# Mutating an antibody Fv against a Synechococcus DUF2555 protein

The target was a DUF2555 domain-containing protein from an unclassified Synechococcus, possibly just one domain of it. Its binding site combined helices bearing hydrophobic side chains with an acidic loop, the N-terminus and an acidic C-terminal tail.

Target sequence: MSATPITPERLAAFDEAAIAELAQRLDDDDYPNPFEALQDWHLIRALAIHRPELARPYVHLVDQEPFDEE

Starting Fv: VH: EVQLVQSGAEVKKPGSSVKVSCKASGGTFRNSAFSWVRQAPGQGLEWMGVILILYDRVNYAQKFQGRVTITADESTSTAYMELSSLRSEDTAVYYCARLLFSSREGASWGQGTLVTVSS VL: NFMLTQPHSVSESPGKTVTISCTRSSGKKIGYGLQWYQQRPGSAPTTVIYEYKKRSSGVPDRFSGSIDSSSNSASLTISGLKTEDEADYYCQSMETRYGYSVFGGGTKLTVL

Computed backbone of the complex, before any changes:
């Protein structure tokens, strides 16, 4: 099974409330498994790239890259 | 259905390295997180690190940072753990454990690999 | 960095109920990324509970998991104890964004 795709339609549907909720989940880091955590991280990273004004308050979450890259 | 088969027991001298393999069958290898966990004789489980294949992400326990390397080879469906600068206190059974994305069972465990470091 | 504390041992009679605790030391609250493993002597661990309350396939419904936020702890509860339940039990918790994980010290369950 694969992660839910990050599509232009999905990114365009975000408003200020939606990204605040995403950021809160990332801050809490209370995910049941690491896959859900990394899905949210990739999502907010995509928002920082494609919706920068929306994501600007949360750039610190994007800058907290997962540990070592392979 | 998901099975993890680890490489055989090894006897090593202090200062050498060991590389343990964990071959996975069943499930999609790319959707796996592999953890390495060791257990010294008569002791509890000790987490060493994890690799998430899909995201190319690795993290190591601070105790092993600098001595452990965790890798994976998708073409052979095999995860690896290499521990260098071996000491006698590294004598343990080394386990791999695999978590599949959207698992309905949690982690599956390999049978374990005994590594003996003798002086 | 945090620790998970388990009792060293628990014992109870066949047919009764036992609860094994797993308490997170400090910092963040104990969360949903919590697992319970069973290890019989000479065997590899097997997953009993994942995602704090979900039973792994083939695990009887007399095994259950829960979290108590007020004590910052998780519990594995085994009702209708059988002699085959005699094993070591480990909890594991993780900080899932970074993949960092910790095991509890383990609990030896004796079924008298």
């Amino acid at each position: 099974m694969s992660a839910t795709p990050i599509t232009p339609e999905r990114l365009a549907a975000f408003d200020e409330a939606a990204i605040a909720e995403l950021a809160q989940r990332l801050d809490d880091d209370d995910y049941p498994n690491p896959f859900e955590a990394l899905q949210d991280w990739h999502l907010i990273r995509a928002l920082a790239i494609h919706r920068p004004e929306l994501a600007r308050p949360y750039v610190h979450l994007v800058d907290q890259e997962p540990f070592d890259e392979e | 259905e998901v099975q993890l088969v680890q490489s055989g027991a090894e006897v090593k001298k202090p200062g050498s390295s060991v590389k343990v393999s964990c071959k996975a069958s069943g499930g999609t290898f790319r959707n796996s997180a592999f953890s390495w966990v060791r257990q010294a004789p008569g002791q509890g489980l000790e987490w060493m690190g994890v690799i998430l294949i899909l995201y190319d992400r690795v993290n190591y326990a601070q105790k092993f940072q600098g001595r452990v390397t965790i890798t994976a080879d998708e073409s052979t469906s095999t995860a690896y753990m290499e521990l260098s600068s071996l000491r006698s206190e590294d004598t343990a059974v080394y386990y791999c454990a695999r978590l599949l994305f959207s698992s309905r069972e949690g982690a599956s465990w390999g049978q374990g690999t005994l590594v003996t470091v003798s002086s | 960095n945090f620790m998970l504390t388990q009792p060293h041992s628990v014992s109870e009679s066949p047919g009764k109920t036992v609860t094994i605790s797993c308490t997170r030391s400090s910092g963040k609250k104990i969360g949903y990324g919590l697992q319970w493993y069973q290890q019989r002597p000479g065997s590899a661990p097997t997953t009993v509970i994942y995602e704090y309350k979900k039973r792994s396939s083939g695990v009887p419904d007399r095994f259950s998991g829960s979290i108590d936020s007020s004590s910052n702890s998780a519990s594995l509860t085994i009702s209708g104890l059988k002699t085959e339940d005699e094993a070591d039990y480990y909890c594991q918790s993780m900080e899932t964004r970074y993949g960092y994980s910790v095991f509890g010290g383990g609990t030896k369950l004796t079924v008298l």

HC and LC mark the binder's heavy and light chains, each numbered sequentially rather than by an antibody scheme. Every structure, gain, loss and tie described here was computed, not measured. Each candidate was built on the best design so far, the incumbent, and compared with it.

## LC glycine 33 to isoleucine

Mutating LC glycine 33 to isoleucine gave a candidate that greatly underperformed the starting design in silico. The CDR-L1 glycine had only grazed target Tyr31 and Pro32. The mutant could not be placed reliably, so a poor fit for the branched, nonpolar side chain was only a guess.

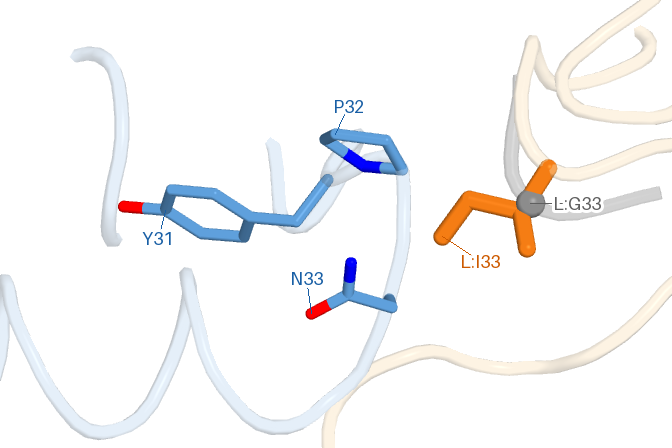
LC glycine 33 (gray) to isoleucine (orange), with target Tyr31, Pro32 and Asn33 (blue). Throughout, dashed lines are the polar contacts of just the one model drawn; the discussion ignores those that don't recur across predictions.

## LC glutamate 95 to aspartate

Changing LC glutamate 95 to aspartate left the candidate about level with the incumbent, which stayed. Both side chains placed a negative charge from CDR-L3 near target Asp29, so the shorter one presumably did little to relieve the repulsion.

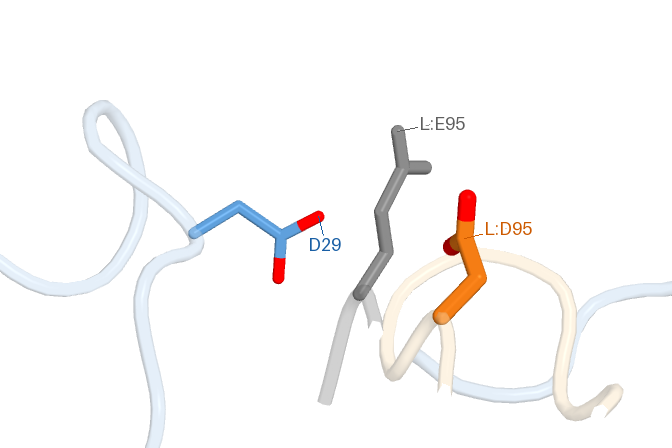
LC glutamate 95 to aspartate, with target Asp29.

## HC phenylalanine 101 to methionine

The mutation of HC phenylalanine 101 to methionine outperformed the incumbent by a wide margin in silico and was carried forward. The CDR-H3 ring had rested against target Met1, Ser2, Ala3, Phe35 and Gln39. Methionine kept only Ser2, Ala3 and Phe35, while LC Arg97 gained a hydrogen bond to the backbone of target Gln64. A flexible hydrophobic chain may have fitted here more comfortably than a rigid ring, despite touching less.

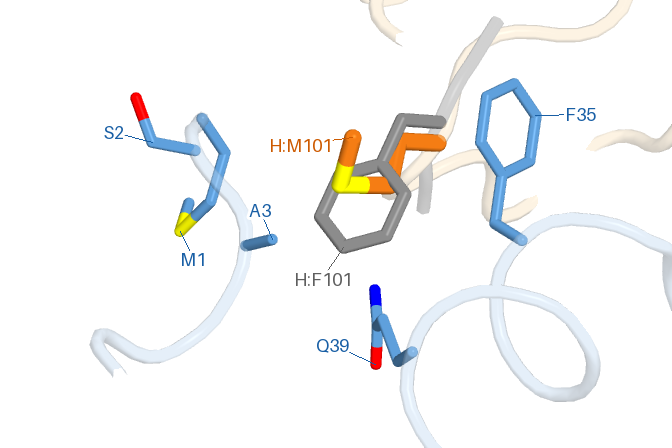
HC phenylalanine 101 to methionine, with target Met1, Ser2, Ala3, Phe35 and Gln39.

## LC glutamine 35 to tyrosine

With LC glutamine 35 changed to tyrosine, the candidate underperformed in silico. The CDR-L1 glutamine had hardly reached target Pro32, whereas tyrosine hydrogen-bonded to its backbone. However, LC Thr96 lost its hydrogen bond to target Asp29, suggesting that the ring disturbed neighbouring contacts.

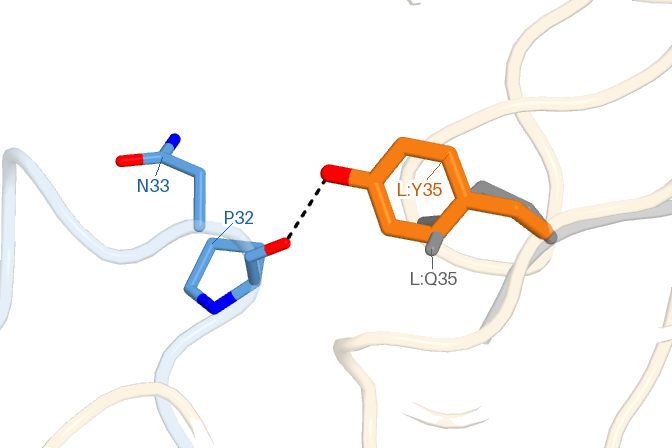
LC glutamine 35 to tyrosine, with target Pro32 and Asn33.

## HC asparagine 31 to tryptophan

HC asparagine 31 to tryptophan, in CDR-H1, underperformed heavily in silico. Asparagine had brushed target Phe35, while tryptophan lay against target Met1 and Ser2. Elsewhere, HC Arg57 and LC Arg97 lost hydrogen bonds to the backbones of target Pro66 and Phe67, respectively. Contact with the N-terminus apparently came at the tail's expense.

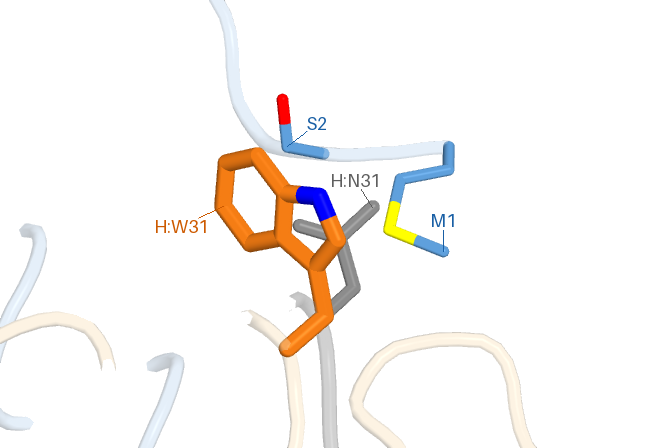
HC asparagine 31 to tryptophan, with target Met1 and Ser2.

## HC asparagine 59 to aspartate

The candidate carrying HC asparagine 59 to aspartate underperformed the incumbent in silico. This CDR-H2 asparagine had lightly touched target Phe67 and Glu69, but aspartate found no lasting partner. HC Val50 and Leu52 also lost contact with target Phe67. The added negative charge plausibly repelled the acidic tail.

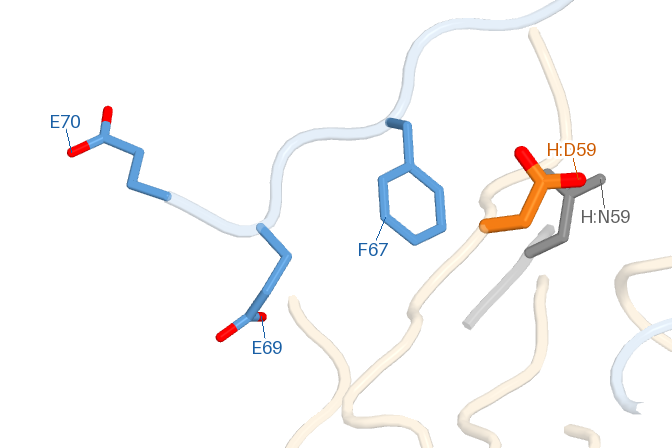
HC asparagine 59 to aspartate, with target Phe67, Glu69 and Glu70.

## HC tyrosine 55 to alanine

Mutating HC tyrosine 55 to alanine made the design underperform by a large margin in silico. The CDR-H2 ring had covered target Leu38 and His42, and alanine reached only Leu38. HC Leu52 also came away from target Pro34 and Leu38, so the ring probably supported a wider hydrophobic patch against the helix.

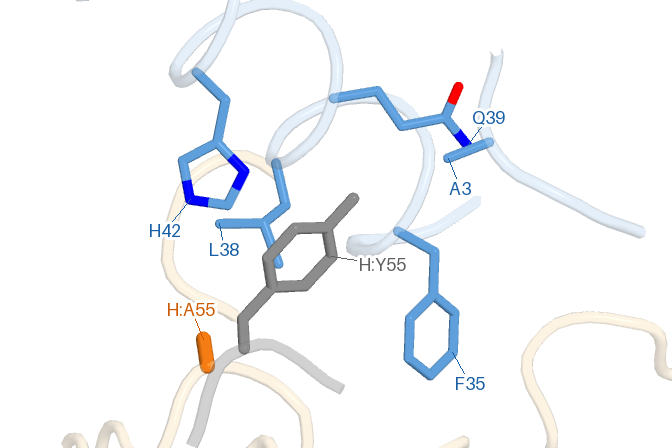
HC tyrosine 55 to alanine, with target Phe35, Leu38, Gln39 and His42.

## LC arginine 97 to threonine

In silico, LC arginine 97 to threonine severely underperformed. From CDR-L3, arginine had tied the site together through hydrogen bonds to target Leu26, Asp29, Gln64 and Phe67, some made by its own backbone. Threonine engaged only Asp29 and was probably too short to bridge helix and tail.

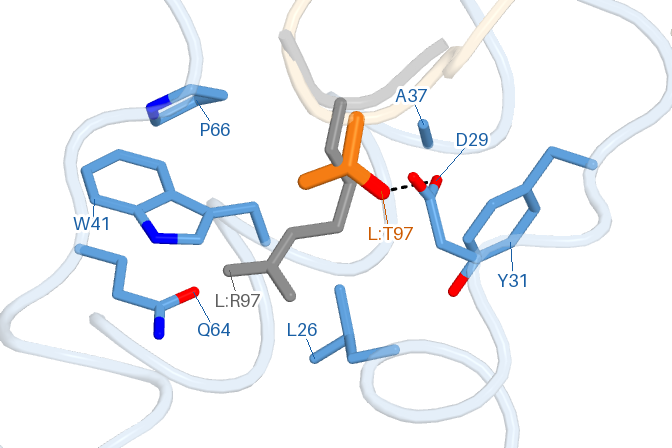
LC arginine 97 to threonine, with target Leu26, Asp29, Tyr31 and Gln64.

## LC glycine 99 to isoleucine

Changing LC glycine 99 to isoleucine produced a candidate that underperformed in silico. The CDR-L3 glycine had skimmed target Phe67, and isoleucine pressed against both it and target Pro34. Yet HC Val50 lost target Phe67 and HC Arg57 lost target Pro66, as though the added bulk had displaced the tail from the heavy chain.

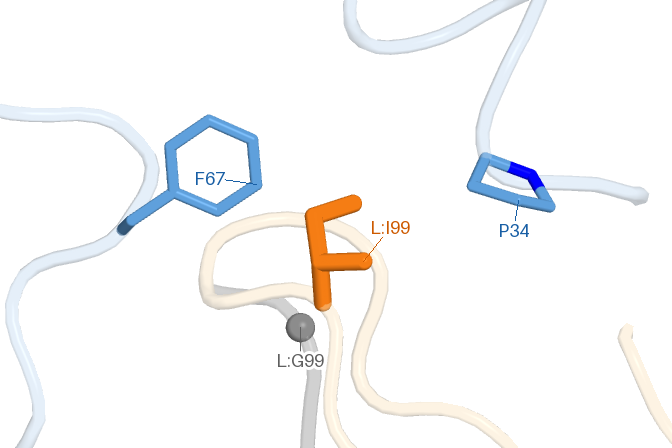
LC glycine 99 to isoleucine, with target Pro34 and Phe67.

## LC threonine 96 to valine

LC threonine 96 to valine underperformed sharply in silico. The CDR-L3 threonine had hydrogen-bonded to target Asp29 and nestled against target Tyr31, Asn33 and Pro34. Valine, similar in shape but lacking the hydroxyl, bonded to Asp29 through its backbone and touched target Pro34 and Ala37. This spot seemed to prefer a small side chain with some polarity.

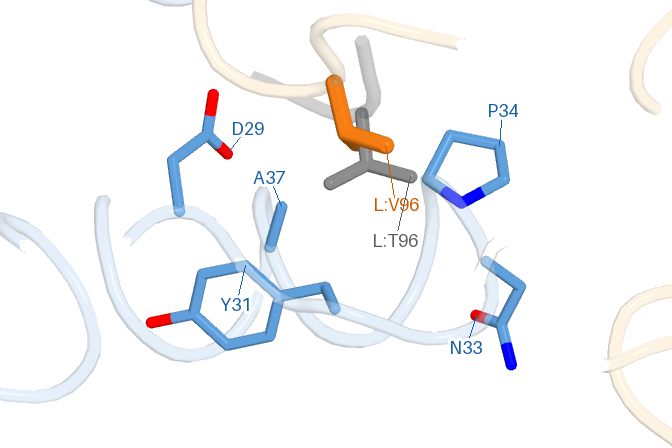
LC threonine 96 to valine, with target Asp29, Tyr31, Asn33, Pro34 and Ala37.

## HC leucine 100 to tryptophan

With HC leucine 100 mutated to tryptophan in CDR-H3, the candidate underperformed in silico. Both residues made only glancing contact with target Phe35. Neighbouring HC Met101 lost target Ala3, but the contacts otherwise offered little explanation.

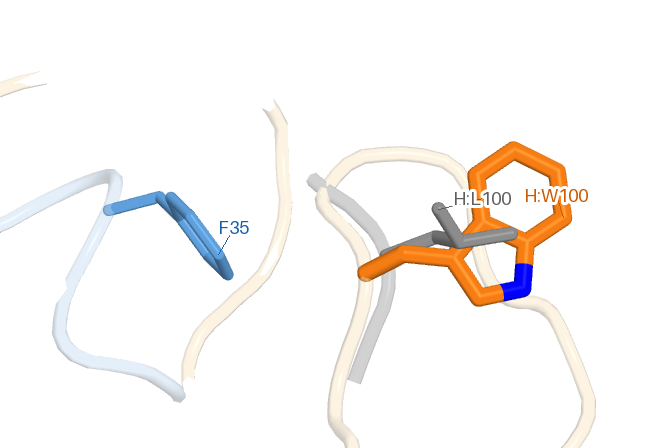
HC leucine 100 to tryptophan, with target Phe35.

## LC tyrosine 98 to lysine

The candidate with LC tyrosine 98 changed to lysine outperformed the incumbent in silico and replaced it. The CDR-L3 tyrosine had lain loosely beside target Asp29, Gln64, Phe67 and Asp68, and lysine only brushed the last two. HC Asn59 regained contact with target Phe67. Direct contacts did not explain the gain, though a positive charge may have suited the acidic tail.

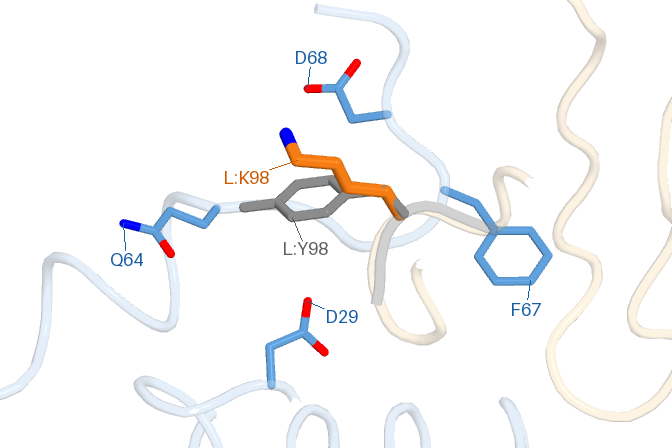
LC tyrosine 98 to lysine, with target Asp29, Gln64, Phe67 and Asp68.

## LC glycine 33 to asparagine

LC glycine 33 to asparagine outperformed the new incumbent in silico and was kept. Where glycine had made little contact, asparagine lay against target Pro32 and hydrogen-bonded to its backbone. LC Arg97 also gained contact with target Tyr31. Given isoleucine's result, the position seemed to have room for a side chain that was polar and unbranched next to the backbone.

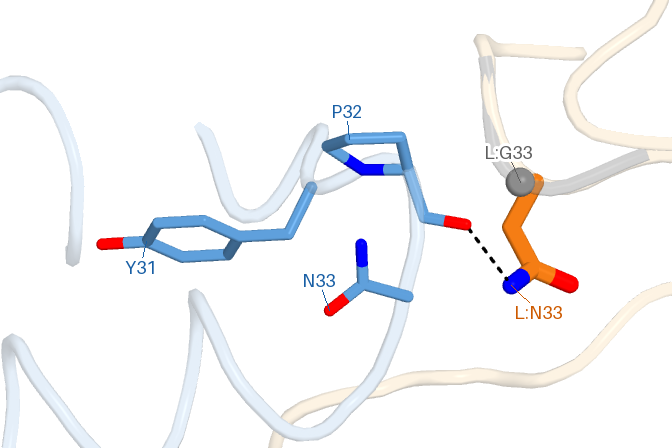
LC glycine 33 to asparagine, with target Tyr31, Pro32 and Asn33.

## HC tyrosine 55 to phenylalanine

HC tyrosine 55 to phenylalanine roughly matched the incumbent in silico and was not adopted. Phenylalanine preserved the contacts with target Leu38 and His42 and added target Phe35 and Gln39. Alongside the alanine result, this suggested that the ring mattered and its hydroxyl was dispensable.

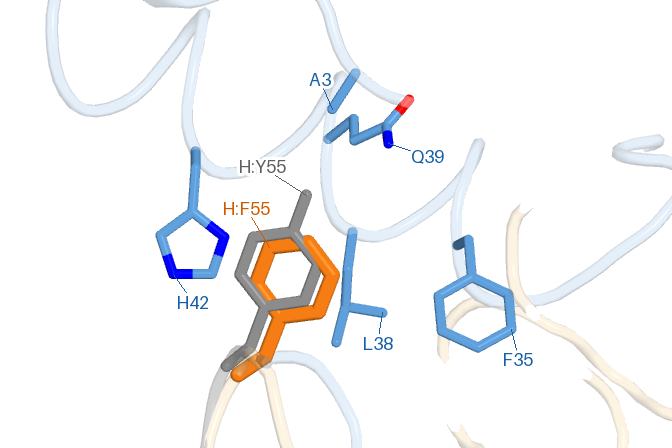
HC tyrosine 55 to phenylalanine, with target Phe35, Leu38, Gln39 and His42.

## LC threonine 96 to tryptophan

Mutating LC threonine 96 to tryptophan yielded a candidate that greatly underperformed in silico. In this incumbent, threonine touched target Tyr31, Asn33 and Pro34 without its earlier hydrogen bond. Tryptophan kept those contacts, reached target Phe67 and formed hydrogen bonds with target Asp29 and Pro32. However, HC Ala33 and Leu52 lost target Phe35, and HC Leu52 also lost target Leu38. The large ring may have levered the helix away from the heavy chain.

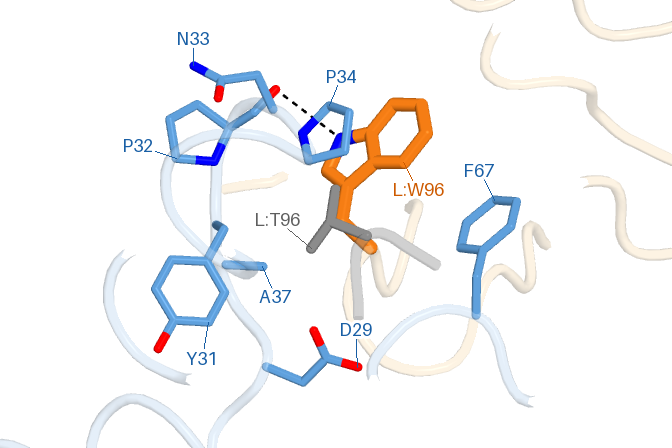
LC threonine 96 to tryptophan, with target Asp29, Tyr31, Pro32, Asn33, Pro34 and Phe67.

## The resulting design

The best design combined HC phenylalanine 101 to methionine, LC tyrosine 98 to lysine and LC glycine 33 to asparagine. It far outperformed the starting Fv in silico, and its interface was predicted with confidence. In this model LC Lys98 formed a salt bridge with target Glu70, consistent with the proposed role of its charge.

Final Fv: VH: EVQLVQSGAEVKKPGSSVKVSCKASGGTFRNSAFSWVRQAPGQGLEWMGVILILYDRVNYAQKFQGRVTITADESTSTAYMELSSLRSEDTAVYYCARLLMSSREGASWGQGTLVTVSS VL: NFMLTQPHSVSESPGKTVTISCTRSSGKKIGYNLQWYQQRPGSAPTTVIYEYKKRSSGVPDRFSGSIDSSSNSASLTISGLKTEDEADYYCQSMETRKGYSVFGGGTKLTVL

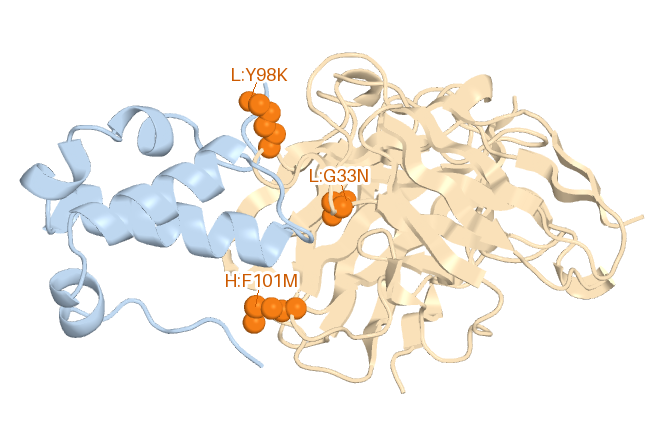
The whole final complex, with the target in pale blue, the binder in pale orange and the mutated side chains as orange spheres.

## What the predictions favored

On the heavy chain, the predictions favored a hydrophobic surface against target Pro34, Phe35 and Leu38. It comprised HC Ala33, Leu52 and Leu99, an aromatic ring at HC position 55, and flexible methionine at HC position 101. HC Val50, Arg57 and Asn59 held the target's tail.

On the light chain, they favored polar asparagine at position 33 for the backbone of target Pro32, small polar threonine at 96, a long bridging arginine at 97, and lysine at 98 near the acidic tail.

They disfavored a negative charge at HC position 59, isoleucine at LC position 33, valine at LC position 96, and truncation of HC Tyr55 or LC Arg97. Added bulk also fared poorly at HC positions 31 and 100 and LC positions 35, 96 and 99, where any new contacts came with the loss of existing ones.